Substitutions in a minibinder against a DUF1330 protein

The target is a DUF1330 domain-containing protein from Robiginitomaculaceae.

Target sequence: MKRLALIAAFALAACSAADTSPSPDAVSTPDVSEAPAPIGAYMIVQGKDYAPGSLGPYAAALPPIYAKYGGRYVAFETDIDVAEGGSDYSAVIISAWPSKTAARAFWDSPEYREAIKLREGIGTFDVVIVGALPTQ

Starting binder: SPENERLDDEIFELIMRIAMEIQAAMSSGDPELREIAMQQSQEVMALFEEYMENGMSPEEQKRALEEAREDFREQRRAA

All structures here are computed, and every verdict on binding comes from a predicted interface, not a measurement.

1. When alanine in place of Asp9 and tyrosine in place of Phe12 are introduced into the binder's first helix, the predicted complex is about as tight as before. Position 9 only grazes target Pro52 either way. The tyrosine keeps the ring's contacts with target Leu55, Phe76 and Thr78 and trades Tyr50 for Pro52, so a hydroxyl appears tolerable. The starting design remains the reference, the best binder so far, on which each mutant is built.

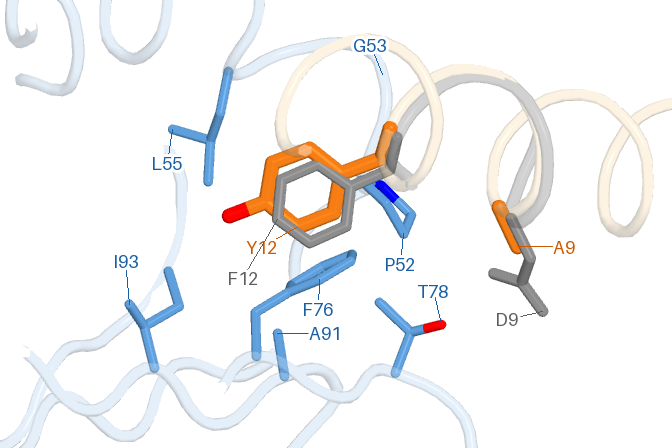
Tyr12 and Ala9 near target Pro52, Leu55, Phe76 and Thr78, with old side chains gray, new ones orange and target residues blue. These views use one predicted model apiece and draw its polar contacts as dashes; some don't hold up in repeat predictions, and the text doesn't count them.

2. With tyrosine in place of Pro31 and isoleucine in place of Glu43, the target is expected to be bound far worse than by the reference. Neither second-helix position touches the target steadily, before or after. The pose shifts and binder Gln23 and Met26 lose target Pro63, but direct contacts at the substituted sites cannot explain why.

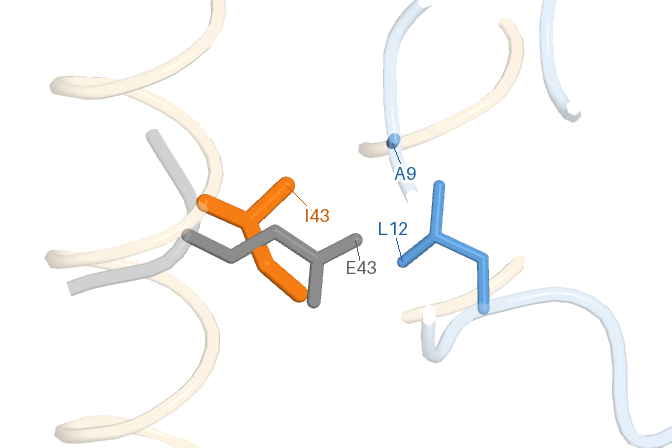
Isoleucine in place of Glu43, with target Ala9 and Leu12.

3. Computationally, the binder carrying valine in place of Ile22 and leucine in place of Phe48 compares very unfavorably with the reference. Position 22 still meets target Pro63, and position 48 still meets Gly56 and Pro57. The smaller side chains may fill these sites less well, and elsewhere binder Arg17 loses target Phe76.

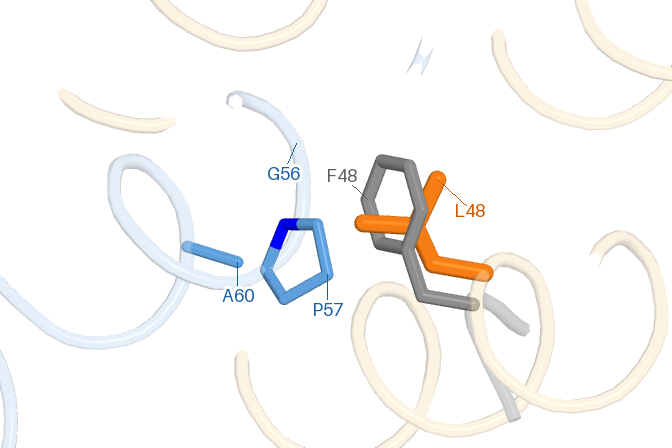
Leucine in place of Phe48, with target Gly56, Pro57 and Ala60.

4. Methionine in place of both Asp8 and Gln23 seems to leave predicted affinity intact. Met8 still lies against target Pro52. Met23 keeps the glutamine's contacts with target Pro63, Tyr66, Arg72 and Tyr73 but gives up its hydrogen bond to the Gly71 backbone, a loss that nonpolar packing may offset. Neither substitution is kept.

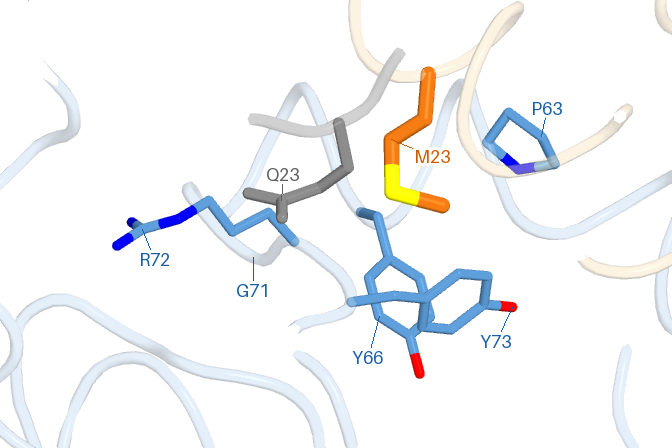
Methionine in place of Gln23, with target Pro63, Tyr66, Gly71, Arg72 and Tyr73.

5. When phenylalanine replaces Ala19 and leucine replaces Met26, the modelled complex is much weaker. The ring adds target Ala59 and Ala60 to the alanine's contact with Pro63, while the leucine lets go of Pro64. Binder Ile15 and Val44 lose contacts with the same target helix, suggesting that the ring wedges the partners apart.

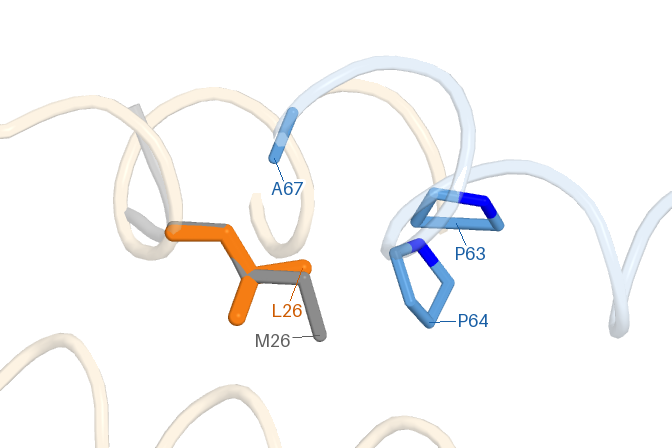
Leucine in place of Met26, with target Pro63, Pro64 and Ala67.

6. With glutamate in place of Asp9 and asparagine in place of Gln23, the target is predicted to be bound better than by the reference. Position 9 remains marginal. Asn23 drops target Tyr66 and Arg72 but keeps Pro63, Tyr73 and the hydrogen bond to Gly71. The shorter amide may suit the shifted pose, though its effect is not isolated. This mutant becomes the reference.

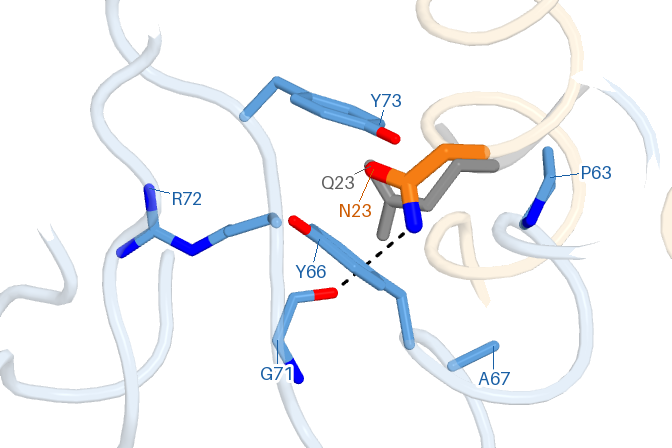
Asparagine in place of Gln23, with target Pro63, Gly71 and Tyr73.

7. In the calculations, the binder carrying aspartate in place of Glu9 and phenylalanine in place of Ala19 falls far short of the reference. The aspartate merely restores the starting residue. The ring again reaches target Ala59 and Ala60, and binder Ile15 again loses target Gly56. The repetition suggests that position 19 lacks room for a ring.

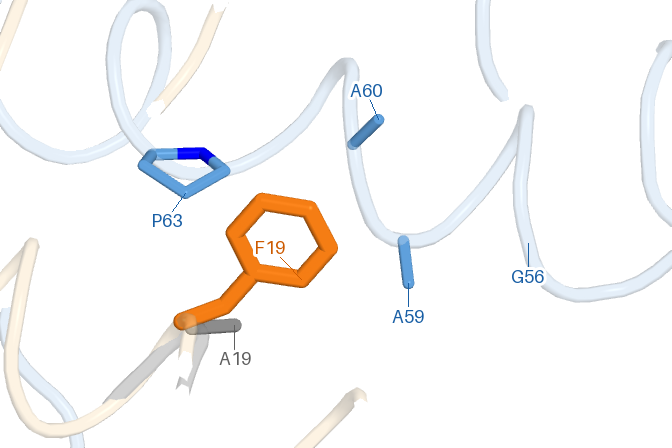
Phenylalanine in place of Ala19, with target Ala59, Ala60 and Pro63.

8. Aspartate in place of Asn23 with tyrosine in place of Phe48 seems to diminish predicted affinity sharply. Tyr48 keeps target Gly56 and Pro57. Asp23 leaves target Pro63 for Arg72, and its hydrogen bond moves from the Gly71 backbone to that of Tyr73. Unlike an amide, a carboxylate cannot donate to a backbone carbonyl, which may matter here.

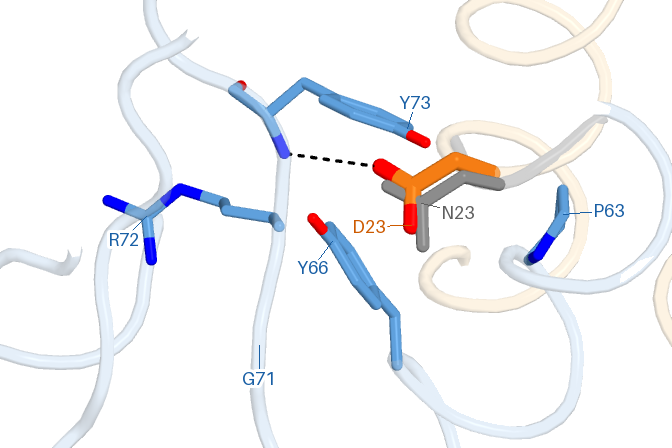
Aspartate in place of Asn23, with target Gly71, Arg72 and Tyr73.

9. When proline in place of Glu9 and methionine in place of Ile15 are introduced, the predicted complex is much looser. Position 9 loses its faint touch on target Pro52, and Met15 keeps Gly56 while exchanging Ala59 for Ala60. Proline lacks the backbone hydrogen a helix needs and may distort the first helix, although the methionine could also contribute.

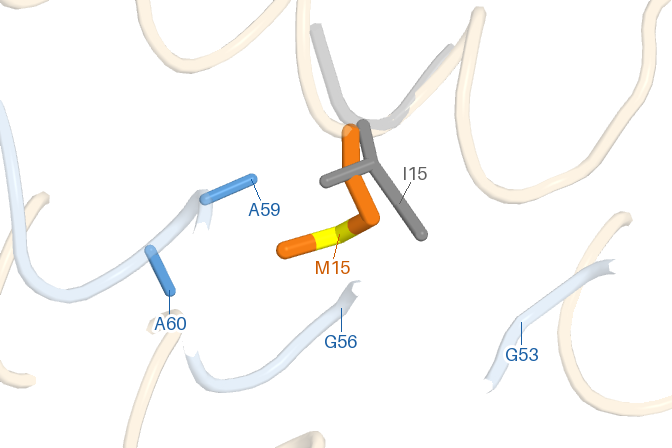
Methionine in place of Ile15, with target Gly56, Ala59 and Ala60.

10. With aspartate in place of both Ile11 and Asn23, the target is expected to be held far less well. Position 11 has no steady target contact either way, though a charge could disturb the binder's own packing. Asp23 again abandons target Pro63 and Gly71, strengthening the suspicion that an acid is unsuitable there.

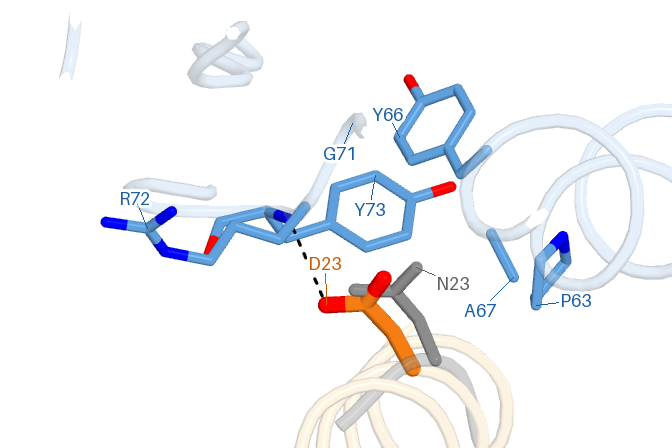
Aspartate in place of Asn23, with target Pro63, Gly71, Arg72 and Tyr73.

11. Computationally, the binder carrying valine in place of Ile15 and threonine in place of Ser27 compares favorably with the reference. Val15 adds target Ala60 to Gly56 and Ala59. Whereas the serine only brushed target Gly71, the threonine rests against Ala67. Binder Met16 also gains target Ala59, so these compact side chains may seat the helix more closely. Both are carried into the new reference.

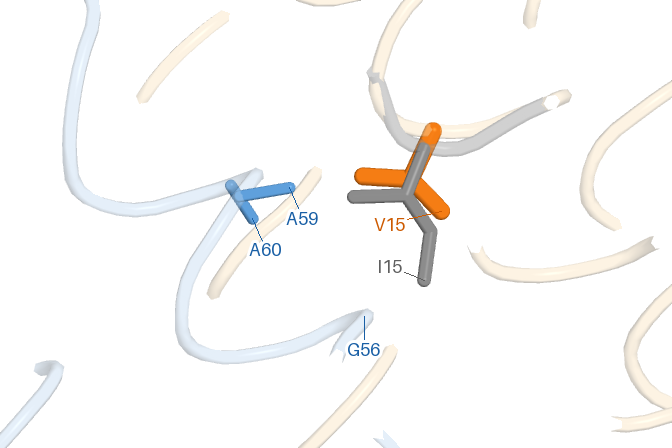
Valine in place of Ile15, with target Gly56, Ala59 and Ala60.

12. Tyrosine in place of both Glu13 and Met26 seems to reduce predicted affinity greatly. Tyr13 still touches target Phe76 but lacks the glutamate's hydrogen bond to Thr78. Tyr26 keeps target Pro64 and Ala67 but loses Pro63. Either the missing bond or a poorly fitting ring could be responsible.

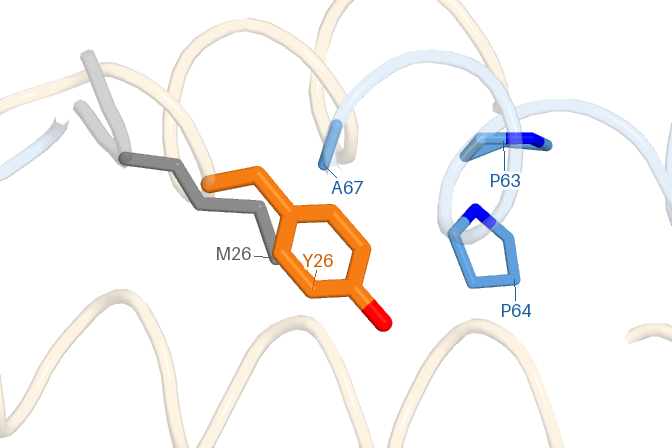
Tyrosine in place of Met26, with target Pro63, Pro64 and Ala67.

13. When tyrosine replaces both Met16 and Asn23, the modelled complex is far weaker. Tyr16 loses target Ala59. Tyr23 gains target Pro63, Tyr66 and Ala67, but forfeits the hydrogen bond that the reference's asparagine makes to the Tyr73 backbone. Binder Met20 loses target Phe76 as the pose shifts, so the added bulk may displace neighbors.

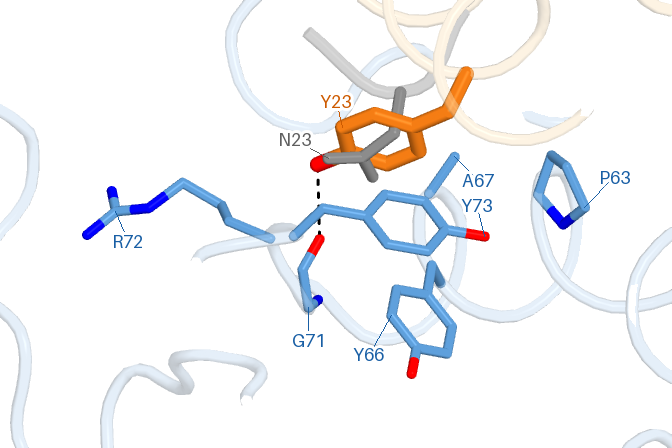
Tyrosine in place of Asn23, with target Pro63, Tyr66, Ala67 and Tyr73.

14. With isoleucine in place of Phe12 and serine in place of Asn23, the target is predicted to be bound much worse. Ile12 keeps target Leu55 but leaves Ala59 and Phe76 for Pro52 and Gly53. Ser23 still touches target Tyr73 but makes neither backbone hydrogen bond. Both side chains may be too short for their predecessors' roles.

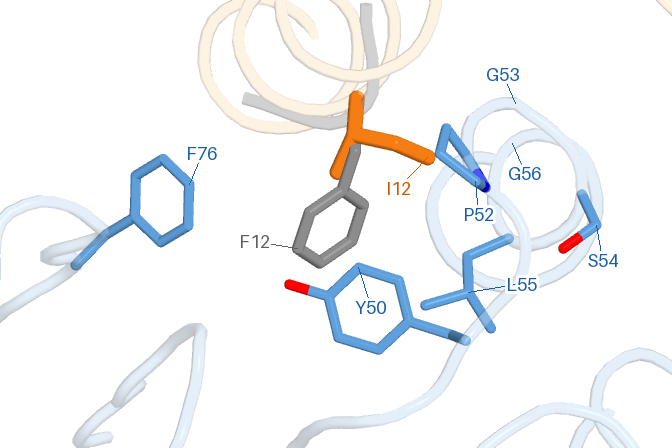
Isoleucine in place of Phe12, with target Pro52, Gly53, Leu55 and Phe76.

15. In the calculations, the binder carrying isoleucine in place of Met16 and tryptophan in place of Arg17 does far worse than the reference. Trp17 meets only target Phe76, as the arginine did. Ile16 keeps target Ala59 and Phe76 but loses Tyr73 and Ile93, suggesting that methionine's flexible length is needed to span this hydrophobic site.

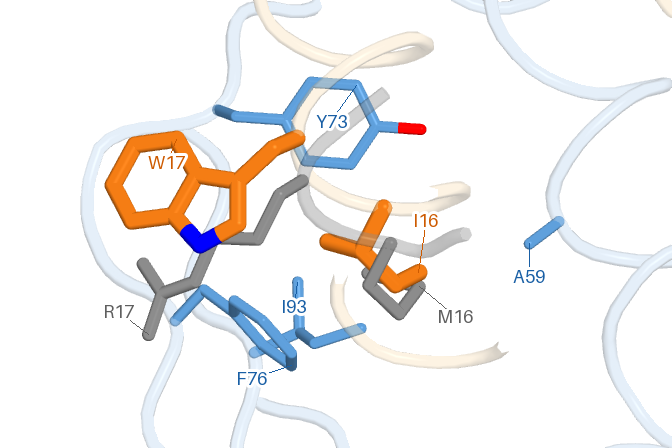
Ile16 and Trp17, with target Ala59, Tyr73, Phe76 and Ile93.

16. Isoleucine in place of Met26 with tyrosine in place of Met45 seems to diminish predicted affinity. Ile26 keeps target Pro63 and Ala67 without Pro64, and Tyr45, on the second helix, keeps Ala60 without Ala61. These stiffer side chains may follow the target helix less closely.

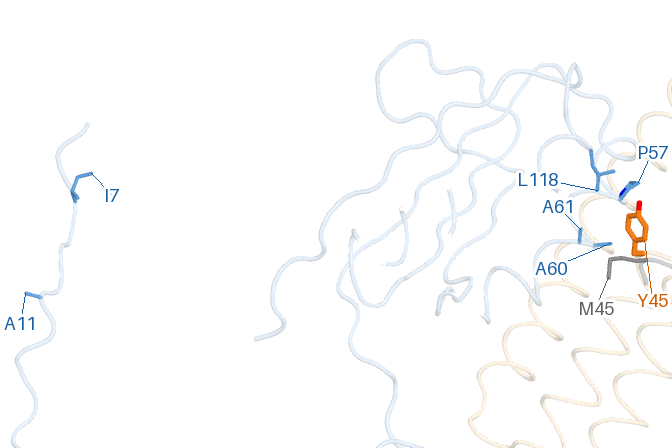
Tyrosine in place of Met45, with target Ala60 and Ala61.

17. When leucine in place of Met26 and methionine in place of Phe48 are introduced, the predicted complex is tighter. Leu26 gives up target Pro64 and Met48 gives up Ala60, while binder Asn23 regains target Pro63. A better fit is plausible, though the contacts do not settle the cause. Leu26 also appeared in mutant 5, which points further to Phe19 as the problem there. This mutant becomes the reference.

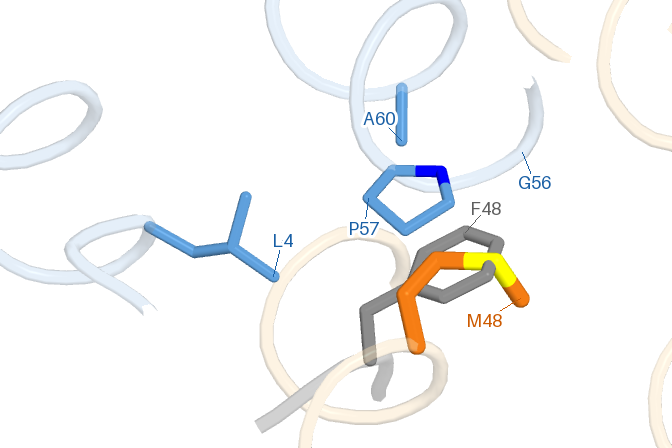
Methionine in place of Phe48, with target Gly56, Pro57 and Ala60.

18. With methionine in place of Phe12 and lysine in place of Leu26, the target is expected to be bound far worse. No reliable pose emerges, so the new contacts are unknown. Removing the ring from target Leu55 and Phe76 could be costly, as could placing a charge against nonpolar Pro63 and Ala67.

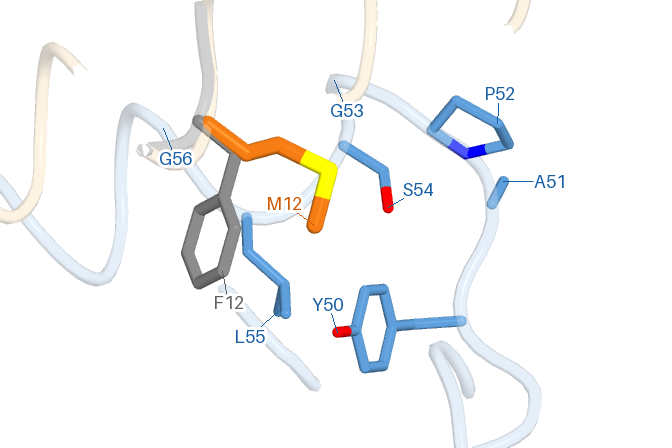
Methionine in place of Phe12, overlaid on the reference pose beside target Pro52, Gly53 and Leu55.

19. Computationally, the binder carrying arginine in place of Met45 and isoleucine in place of Leu47 binds comparably to the reference. Arg45 keeps target Ala60 and Ala61, perhaps because its long aliphatic stem mimics methionine. Position 47 has no steady target contact either way. The reference is unchanged.

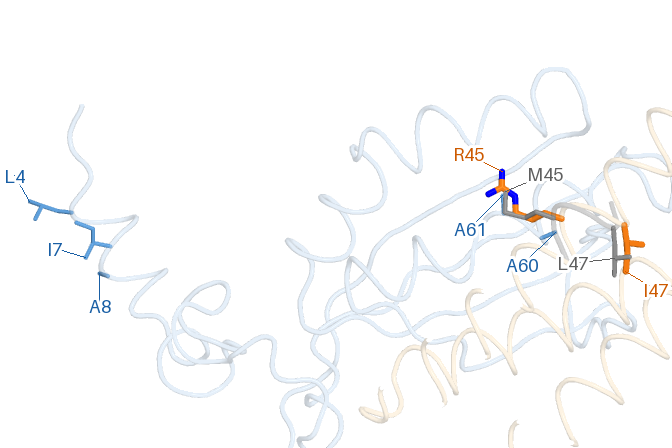
Arg45 and Ile47, with target Ala60 and Ala61.

The best design is mutant 17, which is predicted to bind far better than the start. It carries Glu9, Val15, Asn23, Leu26, Thr27 and Met48.

Final binder: SPENERLDEEIFELVMRIAMEINAALTSGDPELREIAMQQSQEVMALMEEYMENGMSPEEQKRALEEAREDFREQRRAA

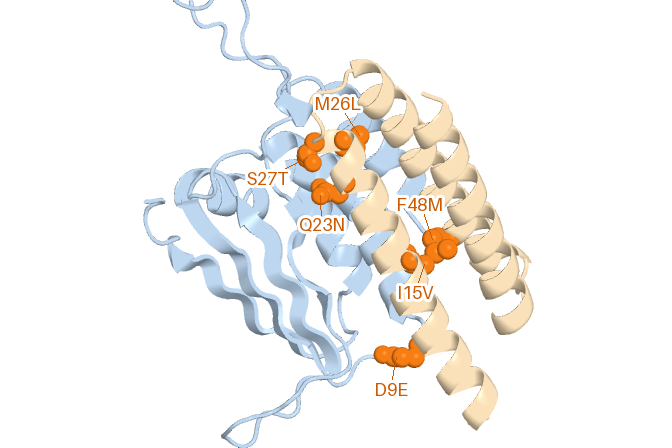
The final complex, with the target pale blue, the binder pale orange and the substituted side chains as orange spheres.

Because substitutions came in pairs, the lessons for single positions are inferences. Against the target's hydrophobic patch of Leu55, Tyr73, Phe76 and Ile93, the predictions favor an aromatic ring at binder position 12 and methionine at 16, alongside the retained Met20 and a Glu13 that hydrogen-bonds to target Thr78. At binder position 23 they favor asparagine, which bonds to the backbone of target Gly71 and Tyr73. Glutamine and methionine appear workable there, while aspartate, serine and tyrosine occur only in much poorer mutants.

Along the target helix from Gly56 to Ala67, which is rich in alanine and proline, the predictions favor compact binder side chains: valine at 15, alanine at 19, isoleucine at 22, leucine at 26 and threonine at 27. The binder's second helix does well with flexible ones, methionine at 48 and methionine or arginine at 45. The changes to avoid are a ring at 19, tyrosine or lysine at 26, proline within the first helix, and the casual replacement of residues that never touch the target.